A minibinder for a HIT family protein

The starting design is a 91-residue minibinder that lays a long helix against a helix of its target, a HIT family protein from Gammaproteobacteria, while an acidic loop near its N-terminus reaches across neighbouring target loops. All structures and binding outcomes here are computational predictions, not experimental measurements.

Target sequence: MDCVFCQIGQGRAPAARVFEDEHCCAFMDIHPLGRGHVLVIPKTHVVQITELSDPVSNHLFSVARNILKAQRVVGWGVDGTNLLINDGKAANQTLPHTHIHVIPREKGDSLKSAGRLLLHVTGLFGPKTRPHILQEQAEALRNALETPSG

Starting design: MEEIDFYQDDLDEFESIENLKKKIDFLESIDVDGLAENVEEIFGYDDDFELVQAMALIYGIEDKDEAILKAKEIFLLFLKIQLKAAKKASQ

In silico complex, binder last:
């Protein structure tokens, strides 16, 4: 078992975890495209989103939407969010475990974000954020999930 | 390398124009051997083997030096875009 996302979903690899249930896990991206960028994965190992059952894929999206809401409670991406799935080789999927990106956007970030998306779509991961910062962000999101904005 | 920090810890703030210029100047001056020794710090991959696998997957580049130089090319474009964004925000 050499899939890092499977290991994270099983609790066998470290991650700045935000949410977990029976079917899904959410954690901070270590190469974020925006502050508070979260990845949402199924625990089931499938490469493309079309391989998930309807209930699991619907739940995966519901979890991603709740993460987006939590980000806005914290104050991230209040003016916008990108939800993104790189599904398949032509979409430059480099990690063969399906995942939803939840990427907060900020006012005035268009050119900065375009540069980060350039790295993303060209296969480069981009600069890392230090683990203690990711853990702080994950804690903020976990707290926000417990107090959803109405 | 001690003088240049490639981590991005606060993505809401624009990196300083001075730091972006230093990164660009550094990458334009360093040779492929220097890049290979610093792949994790500069590009965020665990090592040069992981970088080469990514470049092979996306671009079909199997040569280590060619893969590293391709990554340098893309990362310089990224930094130049970040520099332009930072200059625009400071106006």
């Amino acid at each position: 078992m050499d899939c890092v996302f499977c290991q994270i979903g099983q609790g066998r690899a470290p991650a700045a975890r935000v949410f977990e249930d029976e079917h899904c896990c959410a954690f901070m991206d270590i190469h974020p495209l925006g502050r508070g960028h979260v990845l949402v994965i199924p625990k089931t190992h499938v490469v493309q989103i079309t391989e998930l059952s309807d209930p699991v894929s619907n739940h995966l999206f519901s979890v991603a939407r709740n993460i987006l809401k939590a980000q806005r409670v914290v104050g991230w991406g209040v003016d916008g969010t990108n939800l993104l799935i790189n599904d398949g080789k032509a979409a430059n999927q480099t990690l063969p475990h399906t995942h939803i990106h939840v990427i907060p956007r900020e006012k005035g970030d268009s050119l900065k974000s375009a540069g980060r998306l350039l790295l993303h779509v060209t296969g480069l991961f981009g600069p890392k954020t230090r683990p203690h910062i990711l853990q702080e962000q994950a804690e903020a999101l976990r707290n926000a999930l417990e107090t959803p904005s109405g | 390398m001690e003088e240049i920090d490639f981590y991005q810890d606060d993505l809401d703030e624009f990196e300083s124009i001075e730091n972006l210029k230093k990164k660009i100047d550094f990458l334009e001056s360093i040779d492929v051997d220097g890049l290979a020794e610093n792949v994790e710090e500069i590009f965020g991959y665990d090592d040069d083997f992981e970088l080469v696998q990514a470049m092979a997957l996306i671009y079909g580049i199997e040569d280590k030096d060619e893969a590293i130089l391709k990554a340098k090319e893309i990362f310089l474009l990224f930094l130049k875009i970040q520099l332009k964004a930072a200059k625009k925000a400071s106006q």

The binder's fifth helix meets the target from Leu111 to Pro127. Its N-terminal loop runs past target Arg35, Lys112 and Arg130, and binder Glu40 and Asp46 pair with target Lys128. This design is the current lead until another displaces it, and each new design is built from the lead and compared with it.

Q8L + L57Q replaces a glutamine lying along target Pro127, Lys128 and Thr129, and a leucine touching target Thr94. The design is expected to be a weaker binder. It has no reliably modelled placement, so contacts cannot say why.

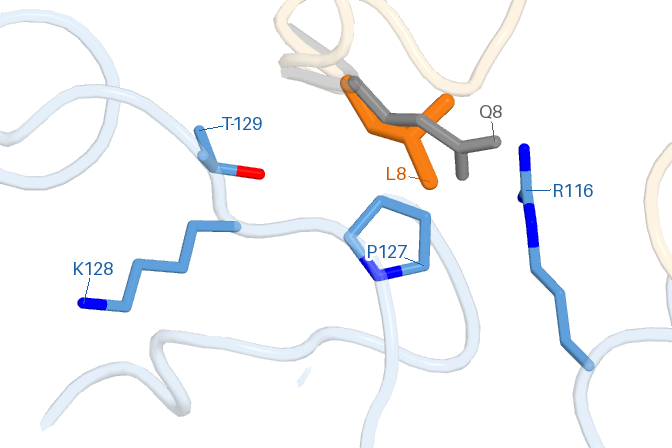
Q8L beside target Arg116, Pro127, Lys128 and Thr129, with the old side chain gray, the new one orange and target residues blue. Each close-up shows one of several predicted models, with close polar atoms joined by dashes; the text goes by what most predictions agree on, which may be fewer bonds.

F6A + E13A trims two loop residues that only graze target Pro127 and Lys112, respectively. By the model, binding is far less likely. No dependable complex emerges, and such light contacts hardly explain the loss, though these residues may help shape the loop.

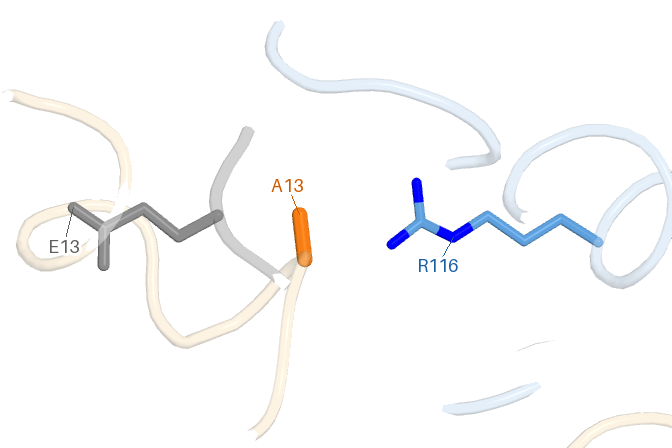
E13A near target Arg116, with the variant overlaid on the earlier design's pose.

F78R + Q82W alters the fifth helix, where Phe78 rests on target Gly115, Arg116, Leu119 and Pro127, and Gln82 hydrogen-bonds to the backbone of target Lys112. A much weaker binder is expected, and its position is uncertain. Arginine plausibly suits neither the nonpolar patch nor the nearby positive charge, and tryptophan may be too bulky.

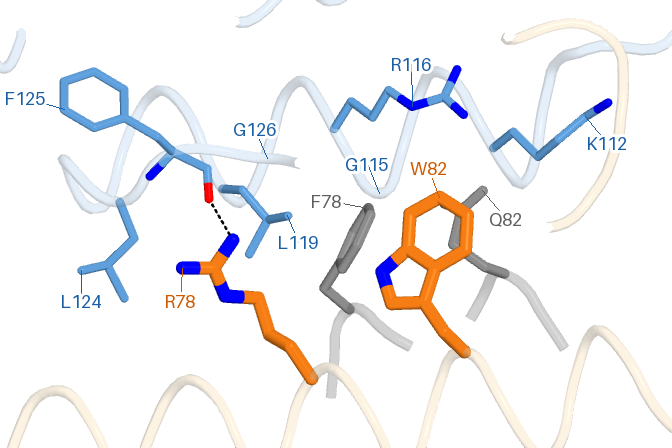
F78R + Q82W among target residues including Lys112, Gly115, Arg116 and Leu119.

In I58N + I74Y + K84M, the outgoing Ile58 touches target Asn92 and Thr94, Ile74 touches target Thr122 and Leu124, and Lys84 touches target Leu111. This design is expected to be a stronger binder and becomes the current lead. Asn58 hydrogen-bonds to the backbone of target Gly123, Tyr74 and Met84 keep their predecessors' partners, and binder Tyr45 gains a hydrogen bond to the backbone of target Phe125. The new bonds may help, as may uncharged methionine against leucine, but their effects cannot be separated.

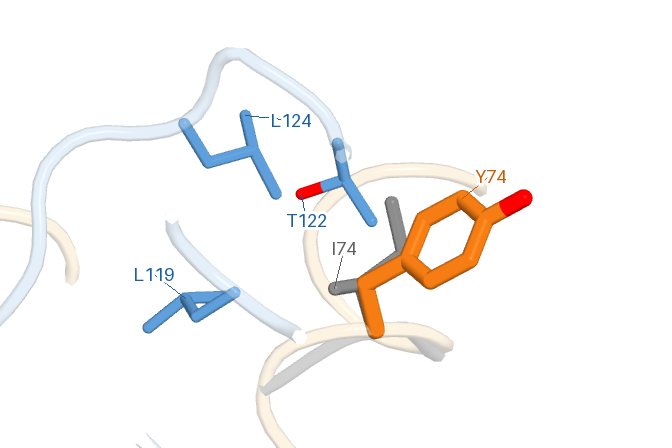
I74Y beside target Leu119, Thr122 and Leu124.

D9N + D12Y + K80R replaces two aspartates that form salt bridges, Asp9 with target Arg130 and Asp12 with target Arg35, along with a lysine that has no lasting target contact. The result is less likely to bind, by the model. Asn9 makes only a backbone hydrogen bond to target Thr129, Tyr12 leans on target Arg35, and Arg80 remains unengaged. Losing the hold on target Arg130 is a plausible cost.

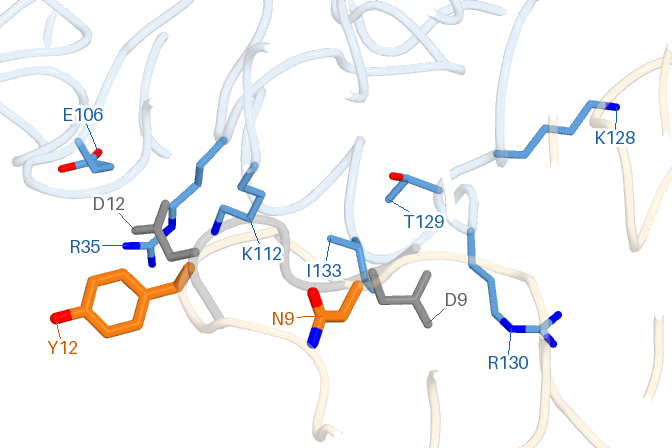
D9N + D12Y with target residues including Arg35, Glu106, Thr129 and Arg130.

D12Y + I30T revisits Asp12, which pairs with target Arg35 but also sits near the negative target Glu106; Ile30 makes no regular target contact. The model rates this design more likely to bind, and both substitutions join the current lead. Tyr12 lies against both target residues and keeps a backbone hydrogen bond to target Lys112. Relief of charge repulsion probably outweighs the lost salt bridge, although Thr30 could contribute indirectly. This also points to D9N as the likelier liability in the previous design.

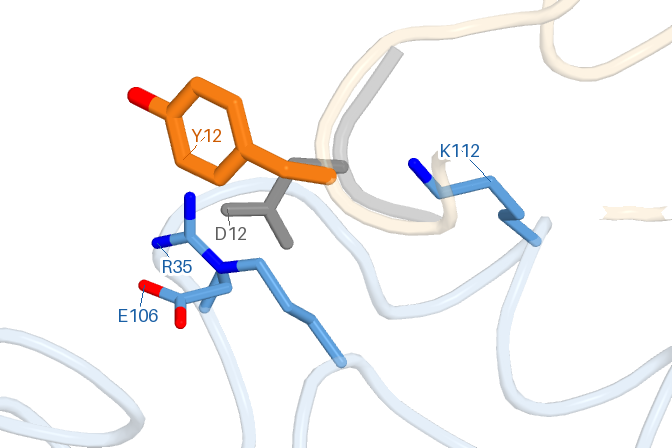
D12Y beside target Arg35, Glu106 and Lys112.

D5Y + F43G changes another salt-bridge partner of target Arg130 and a third-helix phenylalanine that brushes target Gly126. The design is expected to be a far weaker binder. No clear bound arrangement appears; the missing charge may matter, and glycine may loosen the helix.

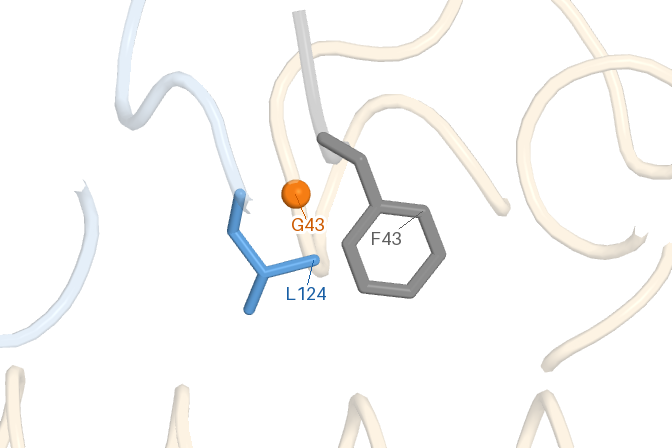
F43G near target Leu124.

Q8F + L11N acts on the middle of the N-terminal loop. Gln8 now hydrogen-bonds to the backbone of target Pro32 and Pro127, while Leu11 nestles against target Pro32 through Arg35 and Arg116. Binding becomes much less likely, by the model, with no trustworthy placement. Phenylalanine cannot make glutamine's side-chain hydrogen bonds, and asparagine probably fills the leucine site poorly.

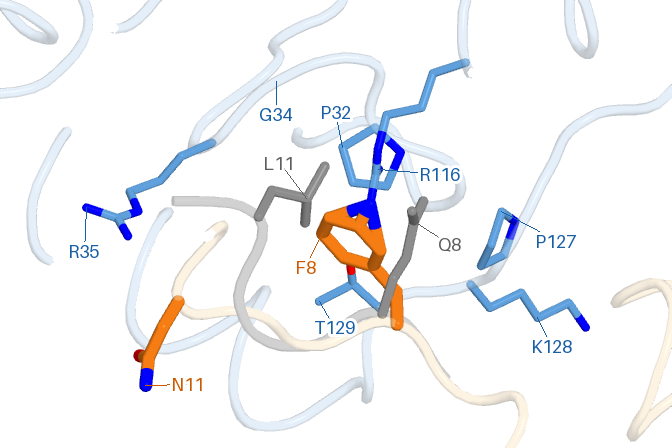
Q8F + L11N among target residues including Pro32, Arg35, Arg116 and Pro127.

A56S + A71I replaces Ala56, which has no steady target partner, and Ala71, which just reaches target Leu124. A stronger binder is expected, so this becomes the current lead. Ile71 presses on target Leu124 as binder Tyr45 lets go of it, and binder Asn58 settles against target Gly123. Ser56 still makes no steady contact, which suggests, without proving, that the larger hydrophobic side chain at 71 is responsible.

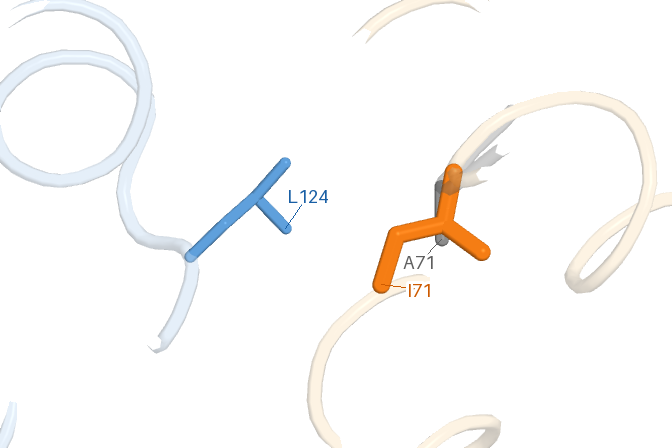
A71I beside target Leu124.

E13L + F14M changes two neighbours of target Lys112: Glu13 grazes it and Phe14 lies against it. The design is expected to be a weaker binder. Leu13 and Met14 make much the same contacts, leaving the result unexplained, though an acid and an aromatic ring may suit lysine better.

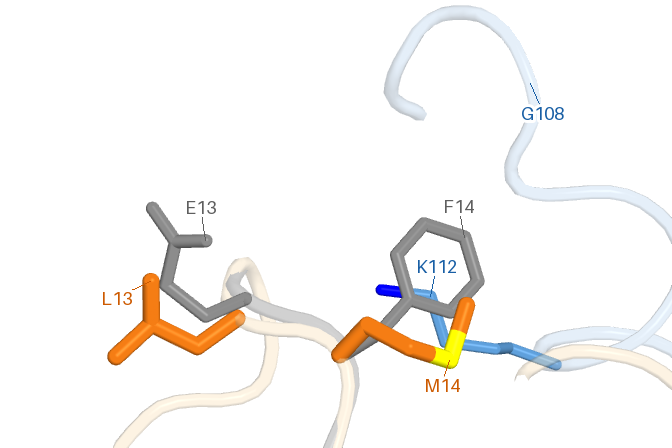
E13L + F14M near target Gly108 and Lys112.

In Y45F + F75M + L77K, the outgoing Tyr45 bonds to the backbone of target Phe125, Phe75 covers target Leu119, Gly126 and Pro127, and Leu77 meets target Leu118. By the model, this design is far less likely to bind. Phe45 still packs but lacks the hydrogen bond, Met75 retains only target Pro127, and Lys77 scarcely reaches target Leu118. Binder Asn58 also releases target Gly123, so several losses probably add up.

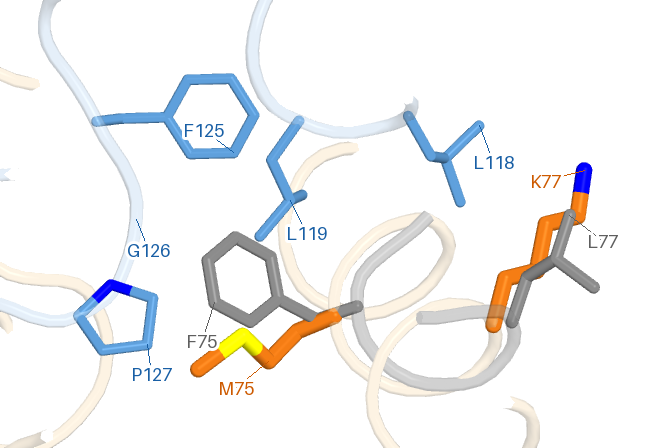
F75M + L77K with target residues including Leu118, Leu119 and Pro127.

D5Q + Y45W replaces the aspartate paired with target Arg130 and the tyrosine bonded to target Phe125. The expected result is a much weaker binder. Gln5 only brushes the arginine, and Trp45 rests on the phenylalanine without a hydrogen bond. Binder Gln8 also loses its bonds to target Pro32 and Pro127. Ring packing apparently cannot make up for these polar contacts.

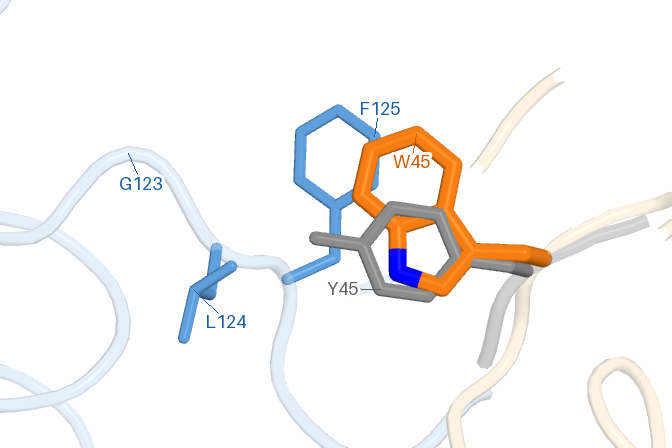
Y45W beside target Gly123, Leu124 and Phe125.

Y12D + Y59N + A85Y involves Tyr12, against target Arg35 and Glu106; Tyr59, bonded to the backbone of target Thr122; and Ala85, against target Leu111 and Lys112. The model finds binding far less likely and settles on no definite complex. Renewed repulsion at 12, shorter reach at 59 and crowding at 85 are all possible causes.

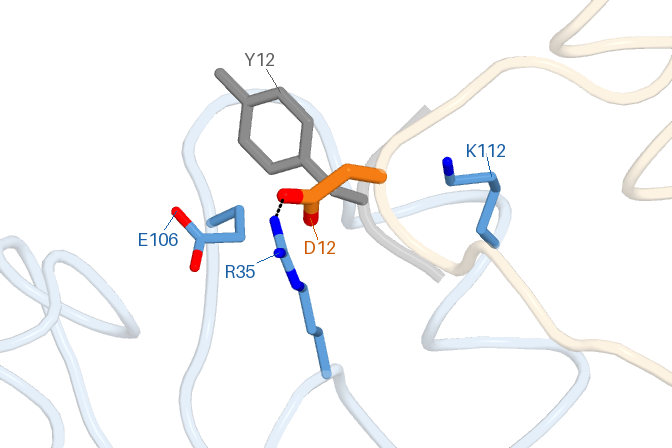
Y12D beside target Arg35, Glu106 and Lys112.

D9N + L11S changes the aspartate holding target Arg130 and Ile133 and the leucine seated against target Pro32 through Arg35. This design is expected to be a far weaker binder. Neither new residue keeps a stable contact, while binder Asp10 picks up target Ile133 and Gln137. The loop seems to shift once these anchors are gone.

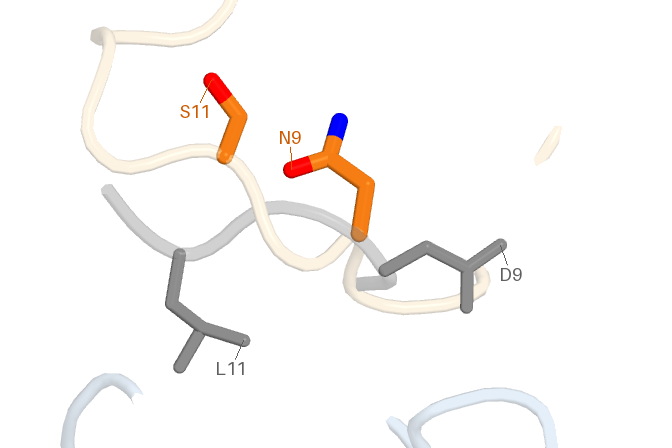
D9N + L11S, with the old binder overlaid on the new pose and no target residue near enough to draw.

Q8Y + Y12D + E40H replaces Gln8, bonded to target Pro32 and Pro127; Tyr12, on target Arg35 and Glu106; and Glu40, paired with target Lys128. Binding is much less likely, by the model. Tyr8 keeps its main-chain hydrogen bonds but not those to the prolines. Asp12 regains both its salt bridge and its like-charged neighbour, and target Lys128 loses its salt bridges to binder positions 40 and 46. Each could contribute.

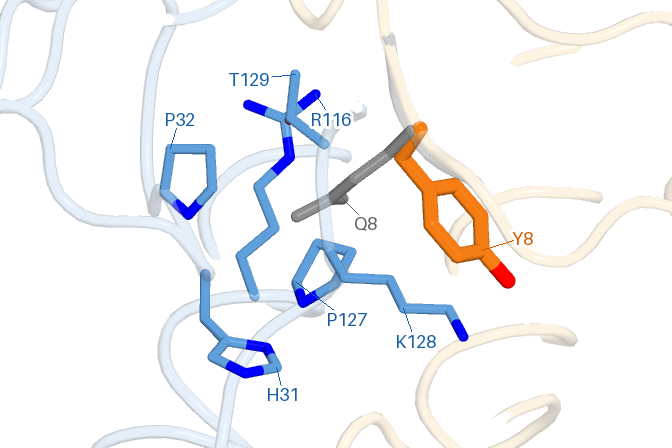
Q8Y among target residues including Pro32, Pro127, Lys128 and Thr129.

D9L + Y45I puts aliphatic side chains where Asp9 grips target Arg130 and Tyr45 bonds to target Phe125. A far weaker binder is expected. Its placement is unresolved, but neither new side chain can form hydrogen bonds, which is a likely reason.

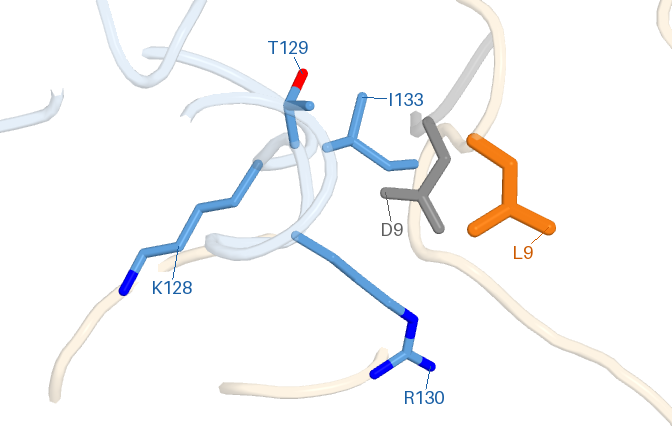
D9L near target Lys128, Thr129, Arg130 and Ile133.

D5S + G44A + E50A changes the aspartate paired with target Arg130, a glycine skimming target His31, Phe125, Gly126 and Lys128, and a glutamate grazing target Phe125. By the model, the design is far less likely to bind. Ser5 offers a hydrogen bond in place of the salt bridge, the alanines touch little or nothing, and binder Phe75 leaves target Gly126 and Pro127. The charge at 5 probably matters, and the loop may need glycine's flexibility at 44.

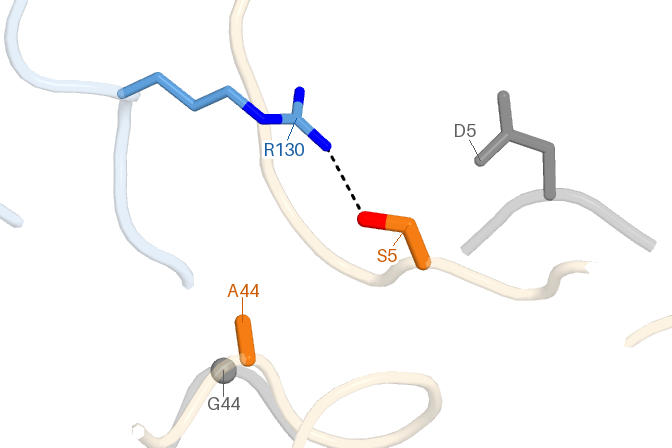
D5S + G44A with target Arg130, the old binder overlaid on the new pose.

The best design overall carries D12Y + I30T + A56S + I58N + A71I + I74Y + K84M. It is expected to be a much stronger binder than the starting design, and its interface is modelled with confidence.

Final design: MEEIDFYQDDLYEFESIENLKKKIDFLESTDVDGLAENVEEIFGYDDDFELVQAMSLNYGIEDKDEAILKIKEYFLLFLKIQLMAAKKASQ

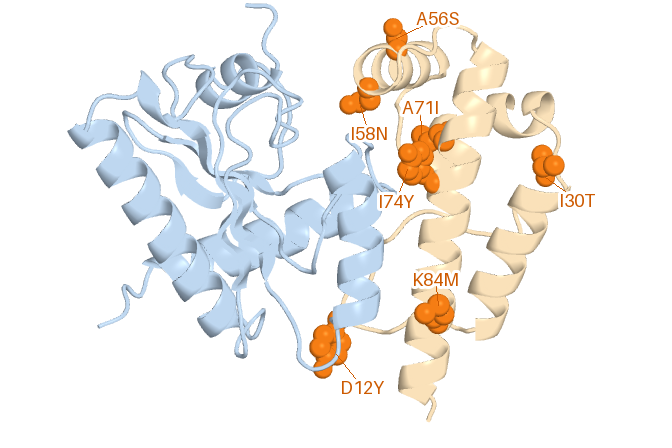
The whole final complex, with the target pale blue, the binder pale orange and side chains that differ from the start as orange spheres.

For this target, the predictions favor acids at binder positions 5 and 9 facing target Arg130, and at 40 and 46 facing target Lys128. At binder position 12, where target Glu106 adjoins Arg35, they prefer tyrosine to aspartate. They also favor hydrogen bonds to the target backbone from binder Gln8, Tyr45, Asn58 and Tyr59, with Leu11 as the loop's hydrophobic anchor. Along the fifth helix, binder Ile71, Tyr74, Phe75, Leu77, Phe78 and Met84 supply nonpolar surface for the target's leucine-rich stretch.

Since the substitutions come in groups, each of these preferences is an inference. Taken together, the predictions argue against removing the charges that face target Arg130 and Lys128, trading hydrogen-bonding side chains for hydrophobic bulk, placing positive charges on the helix's nonpolar face, or assuming that a residue with little target contact is free to change.